Side-chain variants of a nanobody against a Bacillaceae PRD domain-containing protein

Target, a PRD domain-containing protein from Bacillaceae (possibly a single domain of it): MKLEEYIERLRILLEQEVITTKSYEVALEAYNELLKVLNKTEVTQAEMLFTHLPMALTRINNEYIVEGPVKEIVDEIMNSKHFAIAKSQVDIIEENWGNVLPQGEKDFLYLHYTTVLDLNL

Starting nanobody (VHH): QVQLQESGGGLVQPGGSLRLSCAASGFTFSEKDMYWVRQAPEKGLEWVSTIFADDNYKYYKDSVKGRFTVSRDNAKNTLYLQMNSLKPEDAAQYYCATRESGSNNLSYRGQGTQVTVSS

Backbone model:
Amino acid sequence: MKLEEYIERLRILLEQEVITTKSYEVALEAYNELLKVLNKTEVTQAEMLFTHLPMALTRINNEYIVEGPVKEIVDEIMNSKHFAIAKSQVDIIEENWGNVLPQGEKDFLYLHYTTVLDLNL
Amino acid sequence: QVQLQESGGGLVQPGGSLRLSCAASGFTFSEKDMYWVRQAPEKGLEWVSTIFADDNYKYYKDSVKGRFTVSRDNAKNTLYLQMNSLKPEDAAQYYCATRESGSNNLSYRGQGTQVTVSS
């Protein structure tokens, strides 16, 4: 998925009021940060992560709390080949969001980021 | 009253295939994340695969990725594990499992089904 394609998807979600303006902005910046770390102009199979991310941020804004993955999945994620890069990307998202993200949401972001990084690195 | 019953285990040669089933009752199956775990002799319980209820997203332990496929049939309250290219290290008692809401750990599992891989 190229950046221009992602912008169009985000614009549709924002116009339909599925996501907030802040969620739009943070998700767009997260896509750009991933392109930088990959040194690429597009990301293979990014659709699940980059649909999940703005939805998760909007859910957080509405004070919905989700259960994170079970401990056994969290352990698998933490032992993943690209976890350090995934954590760095999520840390950038948290900084740009301006508030601490719930750990359950971060763990799902780690799951999706490590999956995408495995396919693109 | 959660009840889980695994079946489909057996003896196969390396490179063989098996399909495990898990019949579930006593809860709303379609609303629960479902898990496959296994235990080999002298080893602890090991997570194998998950299928999430919300979007049917499938997640696998690295050592089985590309060989195993988890699936569910919500109309039959049944979880499946298709195991291809079986290796001796896959030999174990296989359990389906789910968690109680609010728990970080898997709370419920069945009695299991034995998978044996022998040369």

Numbering runs sequentially along each chain and follows no antibody scheme. The site comprises the target loop E67–V70, the helix after it (K71, E72, I73, E76, I77), and helical surfaces around M48 and from F108 to D118. It mixes hydrophobic side chains with several acidic ones.

All structures and binding effects described here are computed rather than measured. Each variant is made from the current lead, initially the starting nanobody, and compared with it.

Variant 1. F52→D and Y59→M, both in CDR2, together seem to hurt predicted binding. In the current lead, F52 rests against target F108 and L111, and Y59 against target I73 and L111. The variant cannot be placed reliably, so its contacts are unknown. Removing two rings and bringing a carboxylate to a hydrophobic surface is plausibly costly, but neither edit can be blamed alone. Both are dropped.

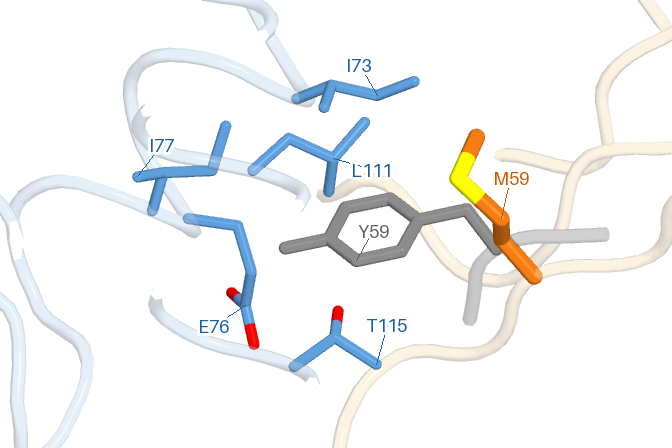
Y59→M is shown with target I73, E76, I77, L111 and T115, with the old side chain gray, the new one orange and target residues blue, as in all close-ups. Only one of the repeated predictions is pictured each time, with dashes for its possible hydrogen bonds; some don't hold up in repeat predictions, and the text doesn't count them.

Variant 2. With R99→L in CDR3, the variant is predicted to bind far more weakly than the current lead. R99 forms a salt bridge with target E67, donates a hydrogen bond to the backbone of G68 and lies against V70. Leucine can make neither polar interaction, which probably explains the loss, although no dependable complex emerges for this variant. R99 stays.

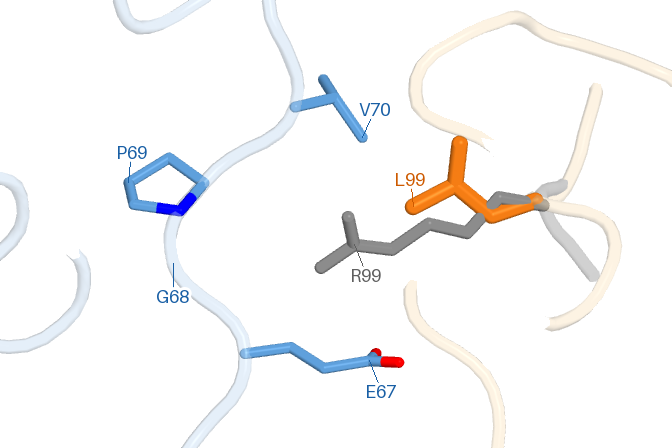
R99→L is shown laid onto the earlier design's pose, beside target E67, G68, P69 and V70.

Variant 3. With L106→I in CDR3, computed affinity improves over the current lead. Leucine only grazes target V70 and E72, whereas isoleucine packs against both. The two side chains are the same size, so the gain may come from branching nearer the backbone, which moves bulk toward the target. An unfavorable approach between binder D62 and target E76 also disappears. This variant becomes the current lead.

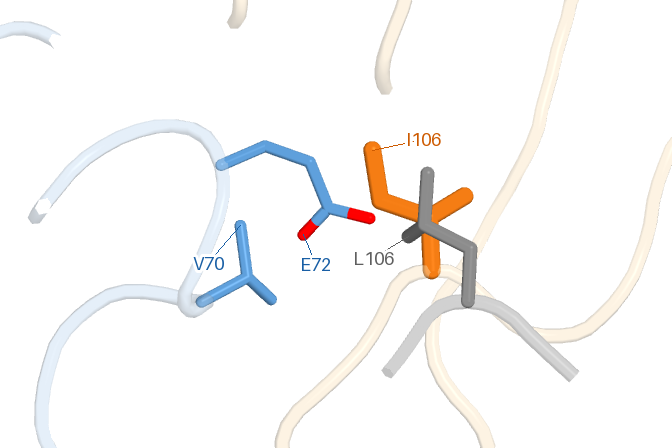
L106→I is shown with target V70 and E72.

Variant 4. T50→I in CDR2 and I106→L in CDR3 make for a far worse predicted binder. In the current lead, T50 touches target I73, and I106 touches target V70 and E72. The variant has no trustworthy pose. The reversion undoes the preceding gain, and a larger side chain at position 50 may crowd the interface, but their shares of the loss are unresolved. Neither is kept.

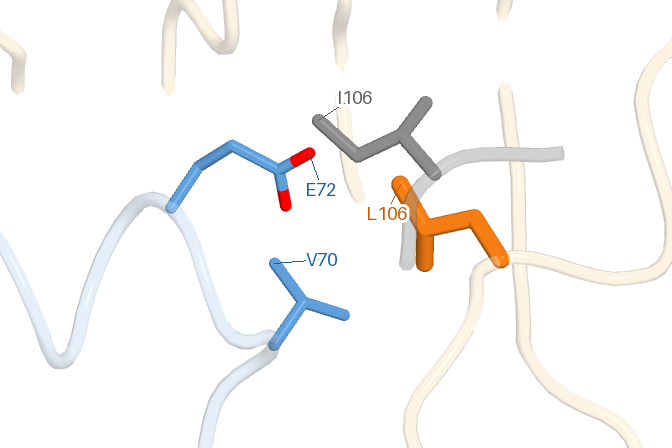
I106→L is shown with target V70 and E72.

Variant 5. Y57→F in CDR2 is predicted to improve binding. The ring keeps its contacts with target M48, L111 and H112 and adds T115, while binder framework residue K65 gains a salt bridge with target D118. Losing the hydroxyl may let the ring settle differently on this largely nonpolar patch, although the benefit could depend on the surrounding binder residues. F57 joins I106 in the current lead.

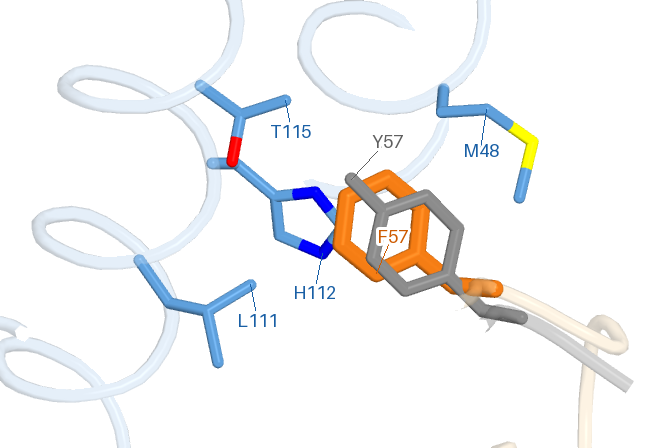
Y57→F is shown with target M48, L111, H112 and T115.

Variant 6. D55→R in CDR2 and N105→T in CDR3 together seem to help predicted binding. D55 contacts only target M48, whereas the longer arginine reaches T51 as well. N105 merely brushes target V70, K71 and E72, whereas threonine sits against K71 and hydrogen bonds to E72. Either set of new contacts could account for the gain. Both edits are carried into the current lead.

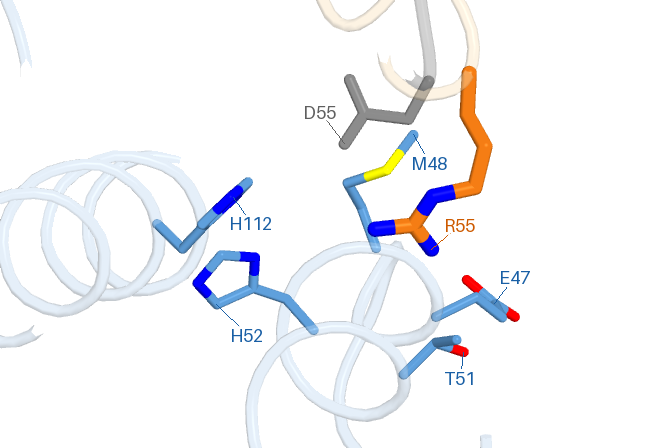
D55→R is shown with target E47, M48, T51, H52 and H112.

Variant 7. With F57→L and Y59→V in CDR2, the variant is expected to bind much more weakly than the current lead. L57 retains target M48, L111 and H112 but loses T115. Y59 spans target I73, I77 and L111, of which valine reaches only L111. Binder R55 also shifts from target M48 to F108 and comes near the like-charged target R59. The smaller side chains probably leave the hydrophobic surface underfilled, though their separate effects are unknown. Both edits are discarded.

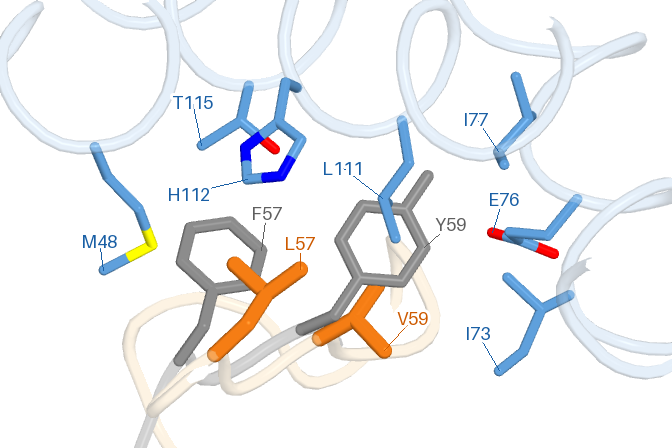
F57→L and Y59→V are shown with target M48, I73, I77, L111, H112 and T115.

Variant 8. With N104→S in CDR3, computed affinity is on par with the current lead. Both residues hydrogen bond to target K71 from backbone to backbone, which probably explains why the exchange of side chains matters little. Elsewhere, binder F52 gains contact with target I73, and binder T105 loses contact with target K71. The current lead keeps N104.

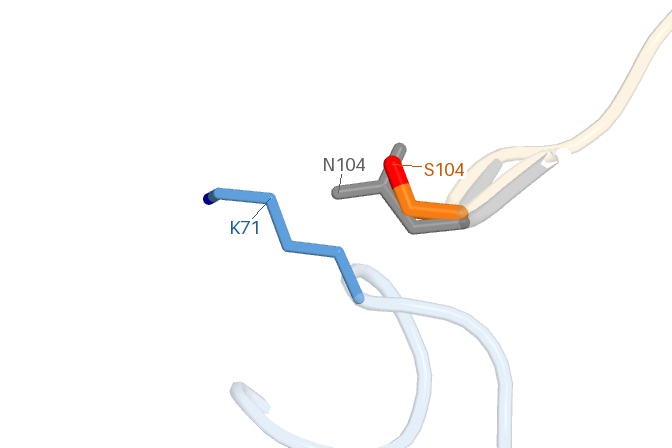
N104→S is shown with target K71.

Variant 9. F57→Y in CDR2 makes for an essentially unchanged binder in the prediction. Tyrosine keeps target M48, L111 and H112 and gives up T115, reversing the local change in variant 5 without reversing its outcome. The binder now carries R55 and T105, which may matter, but the contacts do not explain the difference. Touching target T115 therefore appears dispensable here. F57 is retained.

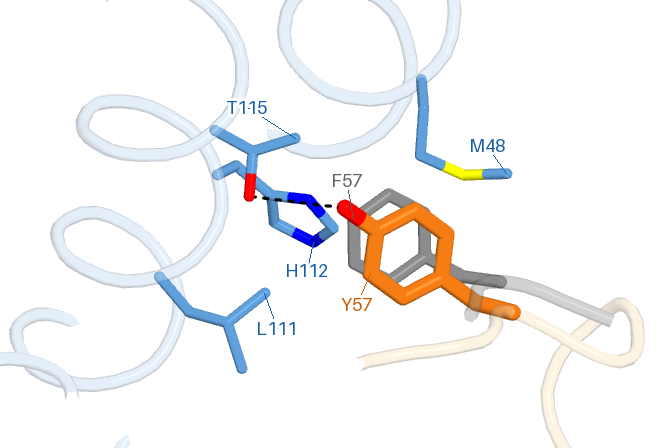
F57→Y is shown with target M48, L111, H112 and T115.

Variant 10. R55→E in CDR2 is predicted to impair binding. Arginine lies along target M48 and T51, whereas glutamate hardly reaches either. A negative charge may also be unwelcome near target E47, a reading consistent with the gain when aspartate is replaced in variant 6. Packing and charge change together, so either could be responsible. R55 stays.

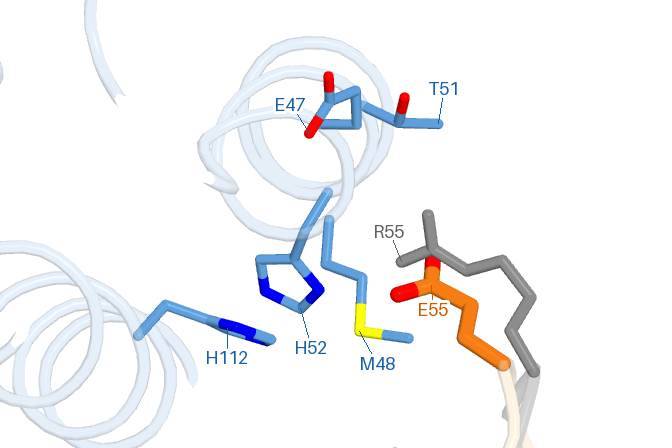
R55→E is shown with target E47, M48, T51, H52 and H112.

Variant 11. F52→T in CDR2 seems to hurt predicted binding severely. The phenyl ring covers target F108 and L111, and without it no reliable binding arrangement is found. Threonine is probably too short and polar to cover this aromatic and aliphatic pair. Unlike variant 1, this single edit isolates the importance of position 52. It is not adopted.

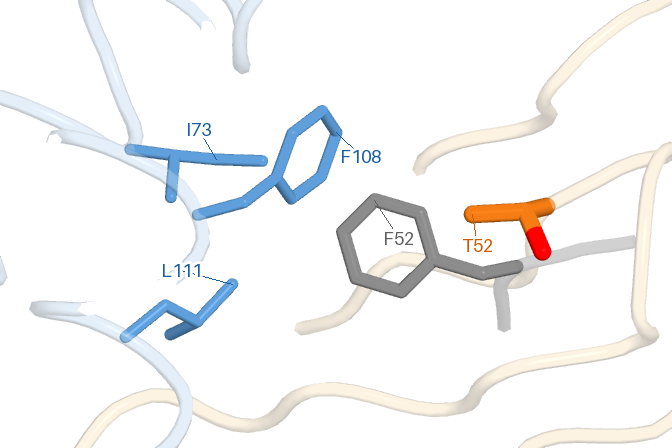
F52→T is shown with target I73, F108 and L111.

Variant 12. With F29→I in CDR1, the variant and the current lead are predicted to bind about equally. Neither residue makes a persistent contact with the target, so a neutral exchange of hydrophobic side chains is plausible. Binder T105 loses its packing against target K71, as in variant 8, suggesting that this contact alone contributes little. F29 remains.

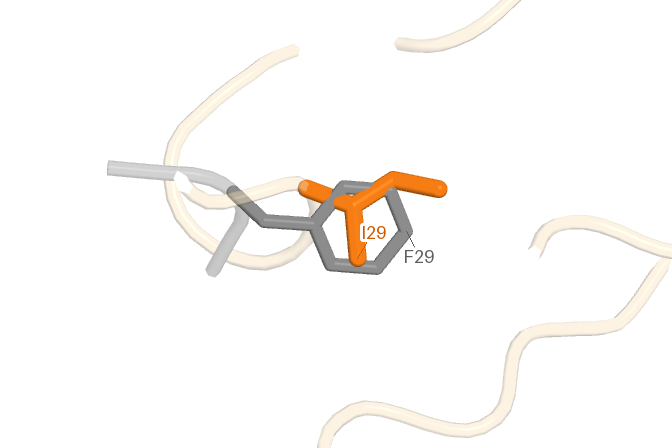
F29→I is shown, with no target residue close enough to be drawn.

Variant 13. With R99→A in CDR3, computed affinity declines sharply relative to the current lead. Alanine keeps none of the arginine's contacts with target E67, G68 and V70. The backbone hydrogen bonds from binder G102 to target E67 and from binder N104 to target K71 also vanish, and N104 bonds to the target E67 backbone instead. Binder F52 loses target F108 as well. Together with variant 2, this suggests that R99 both grips the target loop and positions the rest of CDR3. R99 is kept.

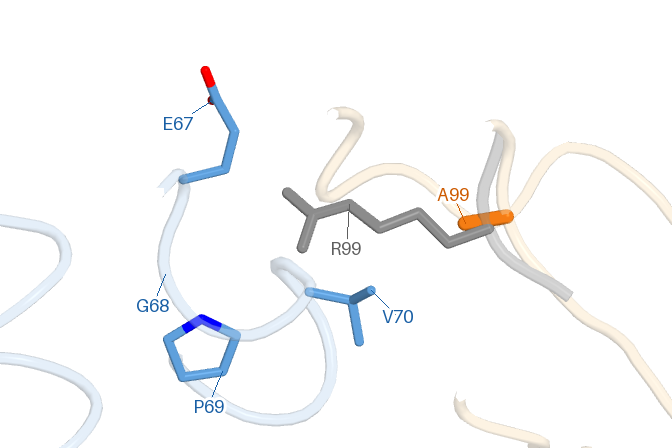
R99→A is shown with target E67, G68, P69 and V70.

Variant 14. F57→W and Y59→R in CDR2 make for a much worse predicted binder. Tryptophan touches the same four target residues as phenylalanine. Binder R59 keeps target L111 and hydrogen bonds to its backbone and to T114 and T115, but abandons I73 and I77. In the binder framework, W47 loses target E72, and D62 loses its backbone hydrogen bond to target E76 while their negative charges draw close. The new hydrogen bonds apparently do not repay these losses, although the pair does not isolate either edit. Neither is carried forward.

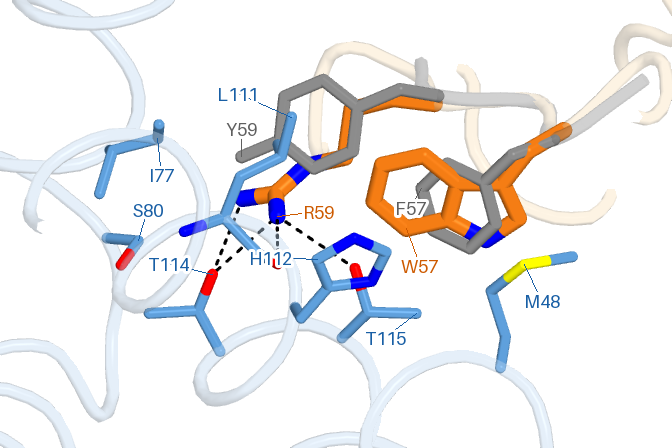
F57→W and Y59→R are shown with target M48, I77, L111, H112, T114 and T115.

Variant 15. T50→Y in CDR2 and T105→Q in CDR3 are predicted to impair binding greatly. In the current lead, T50 meets target I73, while T105 meets target K71 and hydrogen bonds to E72. The variant's placement is too uncertain to assign contacts. Tyrosine may be too bulky at position 50, as isoleucine may be in variant 4, but glutamine could also disturb the hydrogen bond. Both threonines stay.

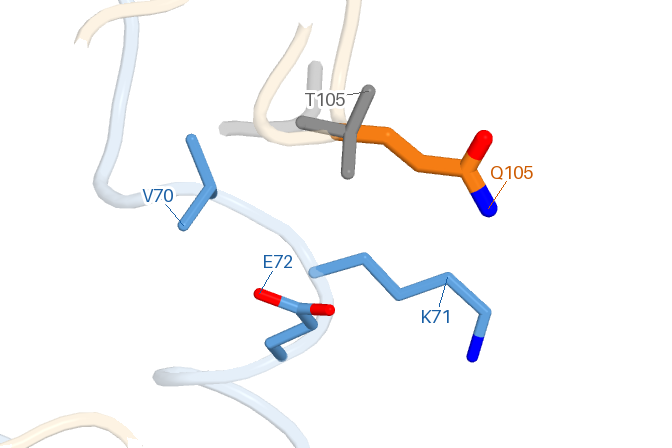
T105→Q is shown with target V70, K71 and E72.

Variant 16. F57→W in CDR2, on its own, seems to hurt predicted binding. Tryptophan retains target M48, H112 and T115 but loses L111, suggesting that the larger ring fits this patch less well than a single ring. The decline is smaller than in variant 14, which implies that Y59→R adds to the loss there. F57 is kept.

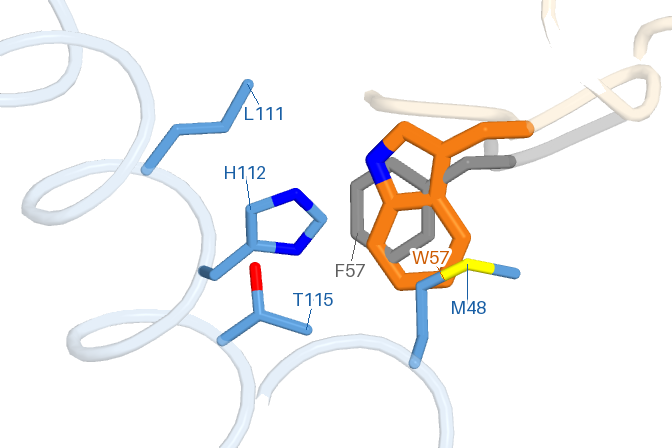
F57→W is shown with target M48, L111, H112 and T115.

The best design overall is variant 6, which carries D55→R, Y57→F, N105→T and L106→I. It is predicted to bind far better than the starting nanobody, and its interface is modelled with confidence.

Final nanobody: QVQLQESGGGLVQPGGSLRLSCAASGFTFSEKDMYWVRQAPEKGLEWVSTIFADRNFKYYKDSVKGRFTVSRDNAKNTLYLQMNSLKPEDAAQYYCATRESGSNTISYRGQGTQVTVSS

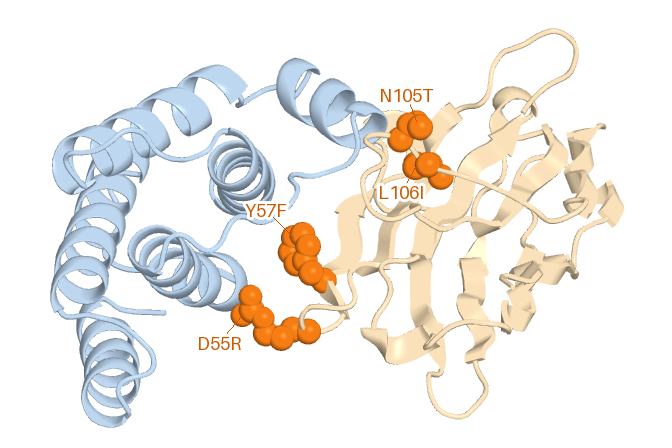
The whole final complex is shown with the target pale blue, the binder pale orange and the side chains that differ from the start as orange spheres.

The predictions favor a binder that combines a charged anchor with aromatic packing. Binder R99 engages the target loop at E67 and G68, while binder F52 and Y59 cover the hydrophobic surface formed by target I73, I77, F108 and L111. Binder position 57 is best served by a single aromatic ring, with tyrosine matching phenylalanine in the final background. Isoleucine is preferred to leucine at 106, and arginine to glutamate at 55. The threonines at 50 and 105 belong to the favored design, although each is varied only alongside another edit. Binder framework residues W47, K61, D62 and K65 meet the target's acidic side chains but remain untested.

The predictions disfavor replacing binder R99 with a nonpolar residue, trading the CDR2 rings for small or charged side chains, and placing tryptophan at 57 or an acid at 55. Less certainly, they also argue against added bulk at 50.